# Reading a minibinder's interface with a phage protein

The surface under study belongs to a phage protein from Gammaproteobacteria. It combines helices, strands and loops, and a 66-residue minibinder covers it mainly with two helices.

Target sequence: MSQYRDKFLSLWSQLRISQSFWIVDDIINEEFWIVDIDDITLEIRPQQNIKITKHAFVAVIDYLVEHNHFIDNACEVRTGDTYERSVPLSRVVQEANPYMTECCLNYVLAILKALGIVDITATRLNRVWLVELPDDDVESNE

Starting binder: NPLNISMEDLSEGEREYLRAVVQMQREGRISEEQMFNHFRFVMELAAGEPVSDEDVRALIEEFENQ

Modelled complex:
């Protein structure tokens, strides 16, 4: 279990109803916010019935860690028009989220960026990477 | 010391999630192996430790028999 997974799991309880985020993309300019959250899922608006599991976030994190996607090896985010042509990260999210047939990668990444776990380029070549975390000399009193 | 996590040991949110996973597999949207991995994720999160394949299969059967 990576330090990134542990950090995410500890931060889940800090997500709040009405907390808002912006999709990080060069074309899509969309704000969304949490309308409900429990110990395993969150729901967002303005899209109806978008539910995302905690597992989807963990699956993204685990993929990025496994493939060493740090700033010098950033991961491609752009999705294709079919499952077979989509980037692996898009497939990871899609398979990890039982509530949606559509890929929720943009929502997952926006939240992970807000939590300080990843960073994202909002350019034509959208890429994501794990943010270098400080060593264990940072105490959390949240 | 059996690490038998039953349906009653899970939160309502965890049960709803795993019911959705079973439905997803029945609809052919995921494989049996993918469903197994979803169950393992929830069980290991709840237990705080690794769980055996047999314990995962037992919980799946419990959900499938509802």
């Amino acid at each position: 279990m990576s330090q990134y997974r542990d950090k995410f799991l500890s931060l889940w309880s800090q997500l709040r109803i009405s907390q808002s985020f912006w999709i990080v993309d060069d074309i899509i300019n969309e704000e969304f916010w949490i309308v409900d959250i429990d110990d395993i899922t969150l729901e967002i608006r303005p899209q109806q019935n978008i539910k995302i599991t905690k597992h989807a976030f963990v699956a993204v994190i685990d993929y990025l860690v496994e493939h060493n996607h740090f700033i010098d090896n950033a991961c491609e985010v752009r999705t294709g028009d079919t499952y077979e042509r989509s980037v692996p990260l898009s497939r990871v999210v899609q398979e990890a989220n039982p509530y949606m047939t559509e890929c929720c990668l943009n929502y997952v990444l926006a939240i992970l960026k807000a939590l300080g776990i990843v960073d994202i380029t909002a350019t034509r070549l959208n890429r994501v990477w794990l943010v270098e975390l400080p060593d264990d000399d940072v105490e959390s009193n949240e | 010391n059996p690490l038998n996590i039953s349906m009653e040991d899970l939160s309502e949110g965890e049960r709803e999630y795993l019911r959705a996973v079973v439905q997803m597999q029945r609809e052919g949207r995921i494989s049996e192996e993918q469903m197994f991995n979803h169950f393992r994720f929830v069980m290991e999160l709840a237990a705080g430790e690794p769980v055996s394949d047999e314990d995962v299969r037992a919980l799946i059967e419990e959900f499938e028999n509802q």

The target's loops present acidic Asp38 and Asp39 beside nonpolar Ile40, and elsewhere Pro98 and Tyr99. Its strands supply Thr53, and its helices add Leu9, Lys54, His55, Val58, Glu95 and Ala96. The binder's first helix lies against Ile40, Thr53, Pro98 and Tyr99, while its second faces the helical residues.

All structures and binding effects here are computed predictions, not measurements. Each variant is made from the best design so far, called the reference, and compared with it.

## 1. F41W

For the F41W variant, the predicted result is a loss in binding relative to the reference. Phe41, in the binder's second helix, rests against the target's Lys54, His55 and Val58. With tryptophan there, the complex cannot be modelled reliably. The larger double ring may not fit the available space.

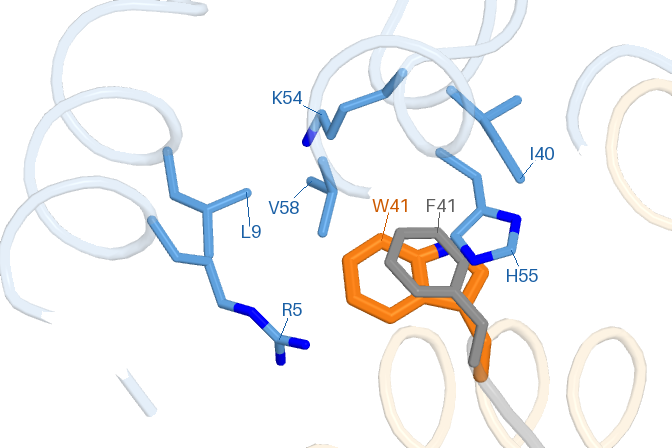
F41W is shown near the target's Lys54, His55 and Val58, with the old side chain gray, the new one orange and target residues blue. In every panel, a dashed line is a polar contact in that particular model; only those that persist from model to model count as bonds in the text.

## 2. L45K

L45K probably impairs binding. Leu45, a turn further along the second helix, touches the target's Leu9, and the lysine variant has no dependable placement. A charged group plausibly makes a poor partner for leucine, especially with the target's positive Lys54 nearby.

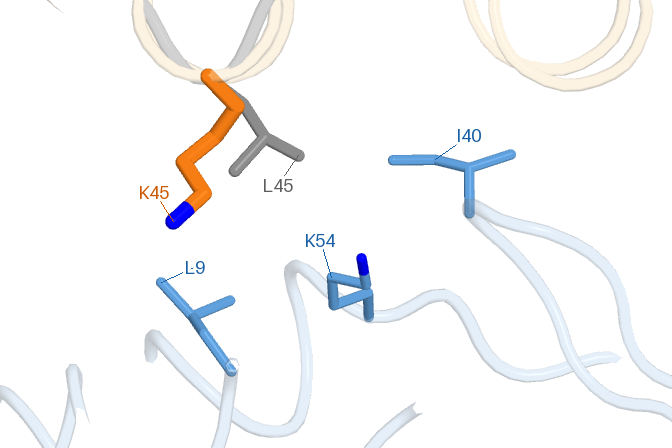
L45K, overlaid on the earlier design's pose, appears with the target's Leu9, Ile40 and Lys54.

## 3. E14D

Versus the reference, the E14D variant is probably the weaker binder. Glu14, in the first helix, sits close to the like-charged Asp39 of the target. The variant's position on the target is uncertain. Aspartate keeps the negative charge and favors helices less, so it may add a cost without relieving the repulsion.

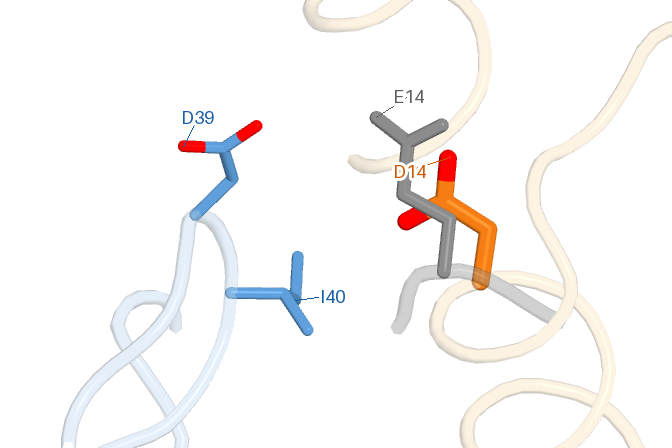
E14D is drawn beside the target's Asp39 and Ile40.

## 4. E16R and L45Y

The variant with E16R and L45Y is predicted to bind less favorably than the reference. Glu16, in the first helix, only grazes the target's Lys51 and Tyr99, whereas Leu45 meets its Leu9. No reliable arrangement emerges. Either the charge reversal near a lysine or the bulk of tyrosine could be responsible.

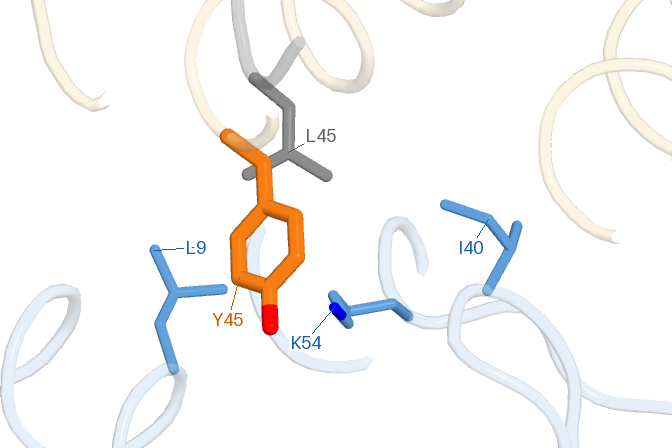
L45Y is shown with the target's Leu9, Ile40 and Lys54.

## 5. E49R

For E49R, the predicted result is approximate parity with the reference. Position 49 lies in a binder loop, where neither glutamate nor arginine makes lasting contact with the target. That probably explains why reversing the charge matters so little. The change is not kept.

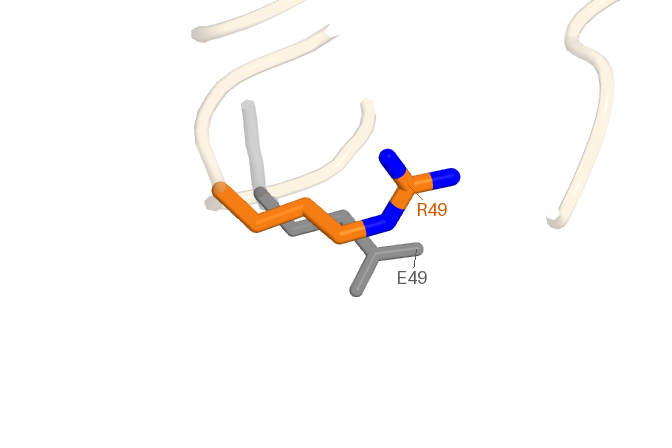
E49R is shown with no target residue close enough to draw.

## 6. S11Y and G13L

Together, S11Y and G13L probably weaken binding. The binder's loop residue Ser11 brushes the target's Asp39, and Gly13, in the first helix, skims its Asp38 and Ile40. The variant cannot be placed with confidence. Both changes add bulk, so crowding against this target loop is one possibility.

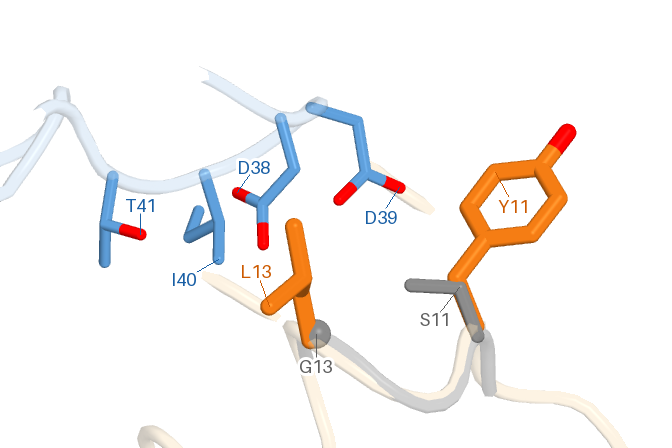
S11Y and G13L, overlaid on the earlier design's pose, appear near the target's Asp38, Asp39 and Ile40.

## 7. E14R and L45F

The variant with E14R and L45F is likely a weaker binder than the reference. Arginine in place of Glu14 might be expected to attract the target's Asp39, but the model is too uncertain to show such a pairing. Phenylalanine also replaces the leucine touching the target's Leu9, and any cost there could mask a benefit at position 14.

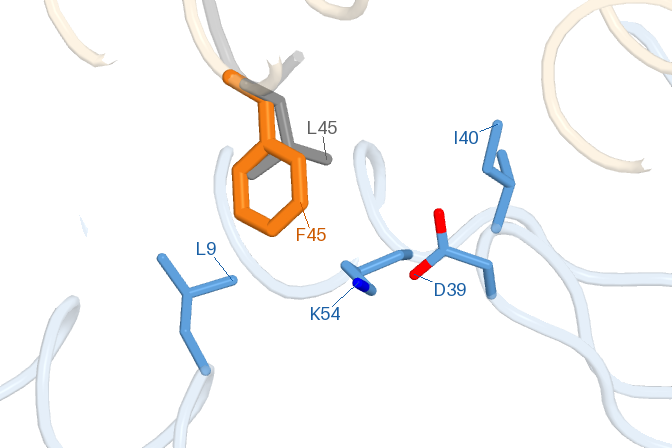
L45F is drawn with the target's Leu9, Asp39, Ile40 and Lys54.

## 8. Y17V and F41Y

In the modelled complex, the variant with Y17V and F41Y is expected to bind about as favorably as the reference. Tyr17, in the first helix, spans the target's Ile40, Thr53, Pro98 and Tyr99 and hydrogen-bonds to its His55. The smaller valine reaches only Ile40 and Tyr99. The binder's Tyr41 keeps contact with His55 but trades Lys54 and Val58 for Ala96.

Elsewhere, the binder's Gln34 loses its hydrogen bond to Glu95, and its His38 leaves His55 and meets Pro98. Its Glu14 and Val42 now touch Ile40. These new contacts may offset the losses. Neither change is kept.

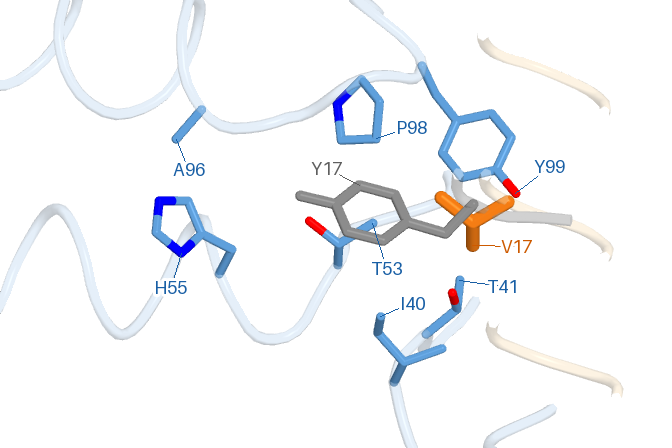
Y17V is shown among the target's Ile40, Thr53, His55, Pro98 and Tyr99.

## 9. S11F and L45F

For S11F with L45F, the prediction is a loss relative to the reference. One ring replaces the small serine near the target's Asp39, and another replaces the leucine against its Leu9. The binder finds no convincing placement. L45F has now appeared in two unfavorable pairs, which casts suspicion on it without isolating its effect.

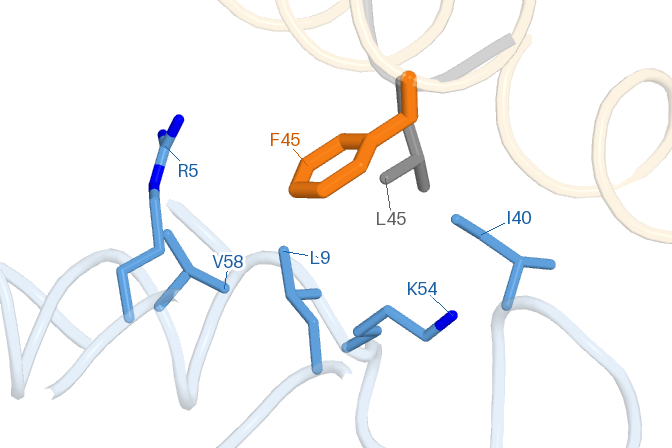
L45F, overlaid on the earlier design's pose, appears near the target's Leu9, Ile40 and Lys54.

## 10. A20N and F41H

A20N with F41H probably impairs binding. Ala20, in the first helix, lightly touches the target's Pro98 and Tyr99, while Phe41 covers its Lys54, His55 and Val58. The resulting complex is poorly defined. Both replacements are more polar and may suit these surfaces less well, and asparagine could also weaken the helix.

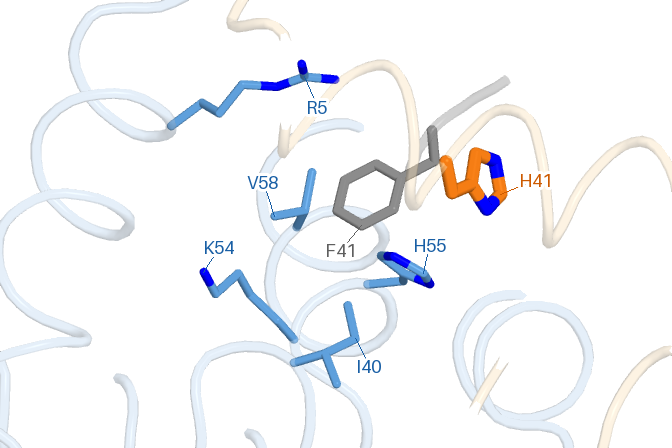
F41H is drawn with the target's Lys54, His55 and Val58.

## 11. G13I and I30L

Versus the reference, the variant with G13I and I30L is probably the weaker binder. Gly13 has only glancing contact with the target's Asp38 and Ile40, as the binder's loop residue Ile30 does with Glu95. No trustworthy complex results. Such light contacts explain little, though added bulk at position 13 is again a suspect.

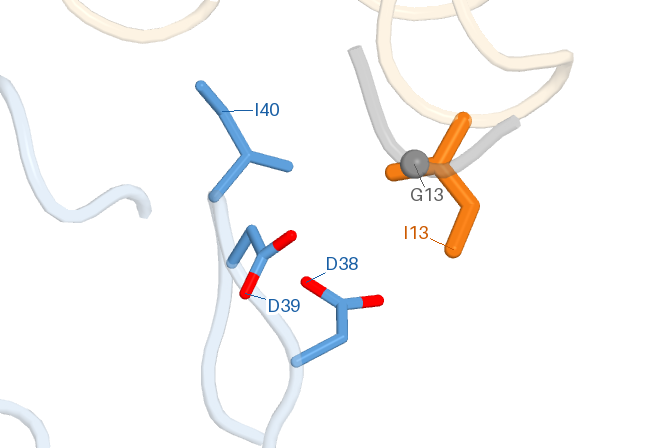
G13I is shown beside the target's Asp38, Asp39 and Ile40.

## 12. H38N

The H38N variant is predicted to bind more favorably than the reference. His38, in the binder's second helix, lies against the target's His55 and Ala96 and hydrogen-bonds to His55 and the backbone of Glu95. Asparagine keeps the bond to His55, gives up the rest and touches Pro98.

Around it, the binder's Met24 gains contact with Tyr99 and its Ile30 with Pro98. Its Gln34 shifts its hydrogen bond to the backbone of Glu95, while Tyr17 loses its bond to His55. The smaller amide may let the binder settle closer to the target's Pro98 loop. H38N is carried into the new reference.

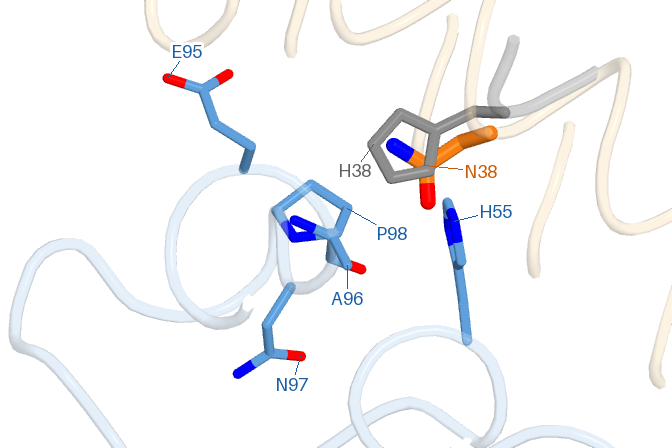
H38N is drawn among the target's His55, Glu95, Ala96 and Pro98.

## 13. V21S and L45R

For V21S with L45R, the predicted result is a large loss in binding. Val21, in the first helix, now only brushes the target's Pro98, while Leu45 still meets its Leu9. The variant cannot be positioned reliably. Arginine may be a poor match for Leu9, as lysine seems to be, but serine's polarity could contribute too.

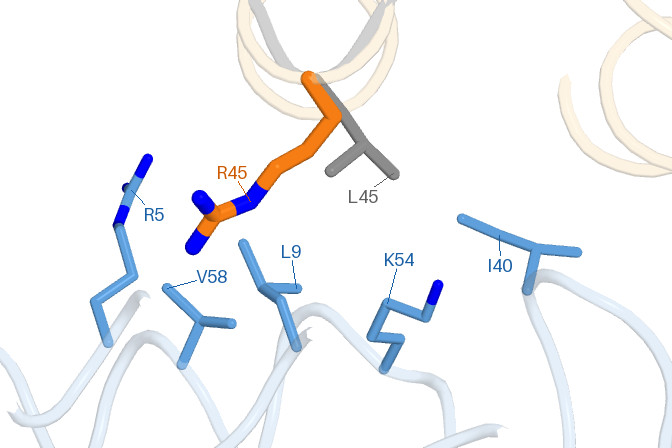
L45R, overlaid on the earlier design's pose, appears with the target's Arg5, Leu9 and Lys54.

## 14. Q34G and N37Y

Q34G with N37Y probably impairs binding severely. In the second helix, Gln34 rests against the target's Glu95 and hydrogen-bonds to the backbone of Gln94 and Glu95, while Asn37 just reaches its His55. No clear arrangement is found for the variant. Glycine cannot make those side-chain bonds and tends to loosen helices, although the bulky tyrosine may share the blame.

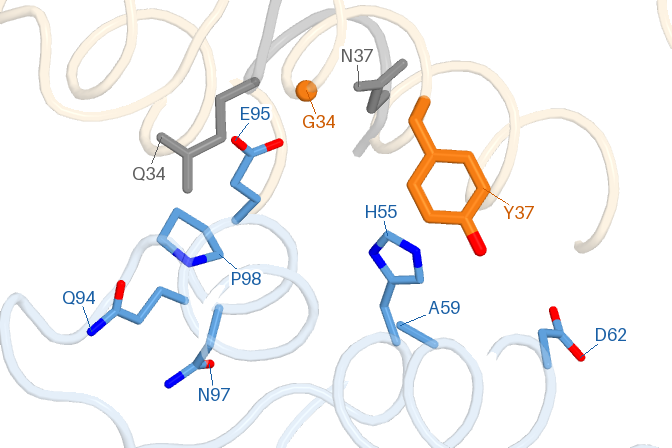
Q34G and N37Y are shown near the target's His55, Gln94 and Glu95.

## 15. S11N and E14Q

The variant with S11N and E14Q is probably a much weaker binder than the reference. In the reference, Ser11 hydrogen-bonds to the target's Asp39, and Glu14 sits near that same acid. Glutamine removes the like charge, yet the variant's placement is doubtful. Neutrality may not be enough at position 14, or asparagine may be a poor substitute for the serine.

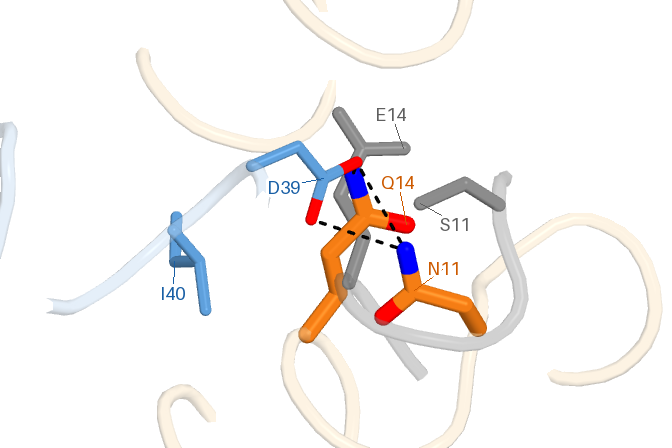
S11N and E14Q are drawn beside the target's Asp39 and Ile40.

## 16. E14L and M24F

In the modelled complex, the variant with E14L and M24F is expected to bind far more favorably than the reference. Leucine at position 14 removes the negative charge near the target's Asp39 and makes nonpolar contact with its Ile40. Phe24, in the first helix, keeps methionine's partners, Pro98 and Tyr99, whose rings may suit a flat aromatic face.

The binder's Leu45 also gains contact with Lys54, while its Ser11 loses the bond to Asp39. Both changes are chemically plausible contributors, and neither is isolated. The pair is carried into the new reference.

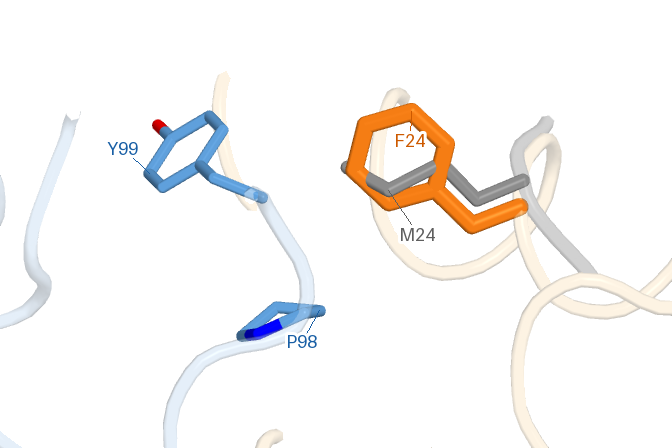
M24F is shown with the target's Pro98 and Tyr99.

## 17. Y17A and F41E

For Y17A with F41E, the prediction is a large loss relative to the reference. Tyr17 covers the target's Ile40, Thr53, Pro98 and Tyr99, and Phe41 now covers its Ile40, Lys54, His55 and Val58. Without these rings, no credible complex forms in the model. Much nonpolar contact is presumably lost, and any attraction between glutamate and Lys54 appears unable to compensate.

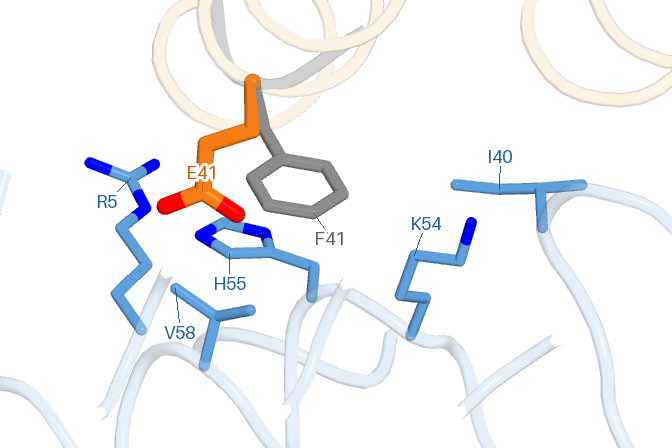
F41E, overlaid on the earlier design's pose, appears with the target's Ile40, Lys54, His55 and Val58.

## 18. F41V

F41V probably weakens binding greatly. The binder's Phe41 reaches the target's Ile40, Lys54, His55 and Val58, whereas the valine variant has no well-defined position. Valine is nonpolar too, but probably too short to span this patch. Taken with F41W, this suggests that size and shape matter here.

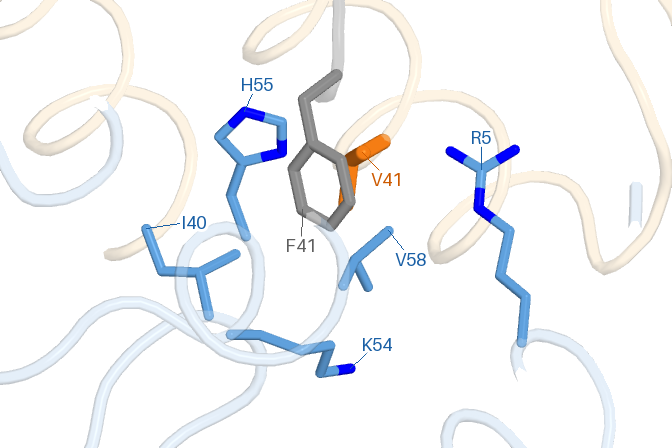
F41V is drawn near the target's Ile40, Lys54, His55 and Val58.

## 19. L14A and Y17F

Versus the reference, the variant with L14A and Y17F is probably the stronger binder. Ala14 still touches the target's Ile40, and Phe17 keeps tyrosine's contacts with Ile40, Thr53, Pro98 and Tyr99. The tyrosine had already lost its bond to His55, so its hydroxyl may have been dispensable.

The binder's Ser11 regains its hydrogen bond to Asp39, perhaps because alanine leaves more room. However, its Phe41 loses contact with Ile40, and its Glu16 comes near the target's like-charged Asp38. The credit cannot be divided between the changes, and both are kept.

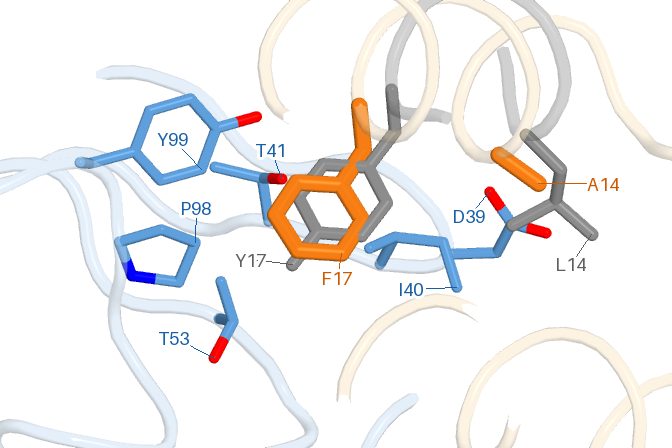
L14A and Y17F are shown with the target's Asp39, Ile40, Thr53, Pro98 and Tyr99.

## What this target wants from a binder

The best design overall is variant 19, which differs from the start by E14A, Y17F, M24F and H38N. Its interface is modelled with confidence, and it is predicted to bind far better than the starting design.

Final binder: NPLNISMEDLSEGAREFLRAVVQFQREGRISEEQMFNNFRFVMELAAGEPVSDEDVRALIEEFENQ

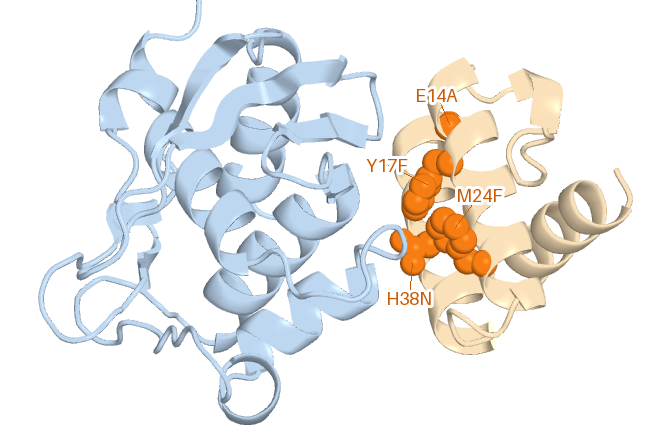
The final complex shows the target in pale blue and the binder in pale orange, with side chains that differ from the start as orange spheres.

The predictions favor a largely nonpolar interface. On the binder's first helix, that means alanine or leucine at position 14 against the target's Ile40, and phenylalanine at 17 and 24 against its Pro98 and Tyr99, although these choices all arrive in pairs. On the second helix, they favor Phe41 over the target's Lys54, His55 and Val58, and Leu45 against its Leu9. Tyrosine at 41 is tolerated alongside Val17.

Hydrogen bonds complete the modelled fit. The binder's Asn38, the only favorable change tested alone, bonds to the target's His55. Its Ser11 bonds to Asp39, and its Gln34 and Arg29 to the backbones of Glu95 and Tyr99, respectively.

The predictions most clearly disfavor tryptophan or valine at binder position 41, lysine at 45 and aspartate at 14. Paired changes also suggest avoiding bulk at 11 and 13, glycine at 34, polar replacements for Phe41 such as histidine or glutamate, and rings or arginine at 45.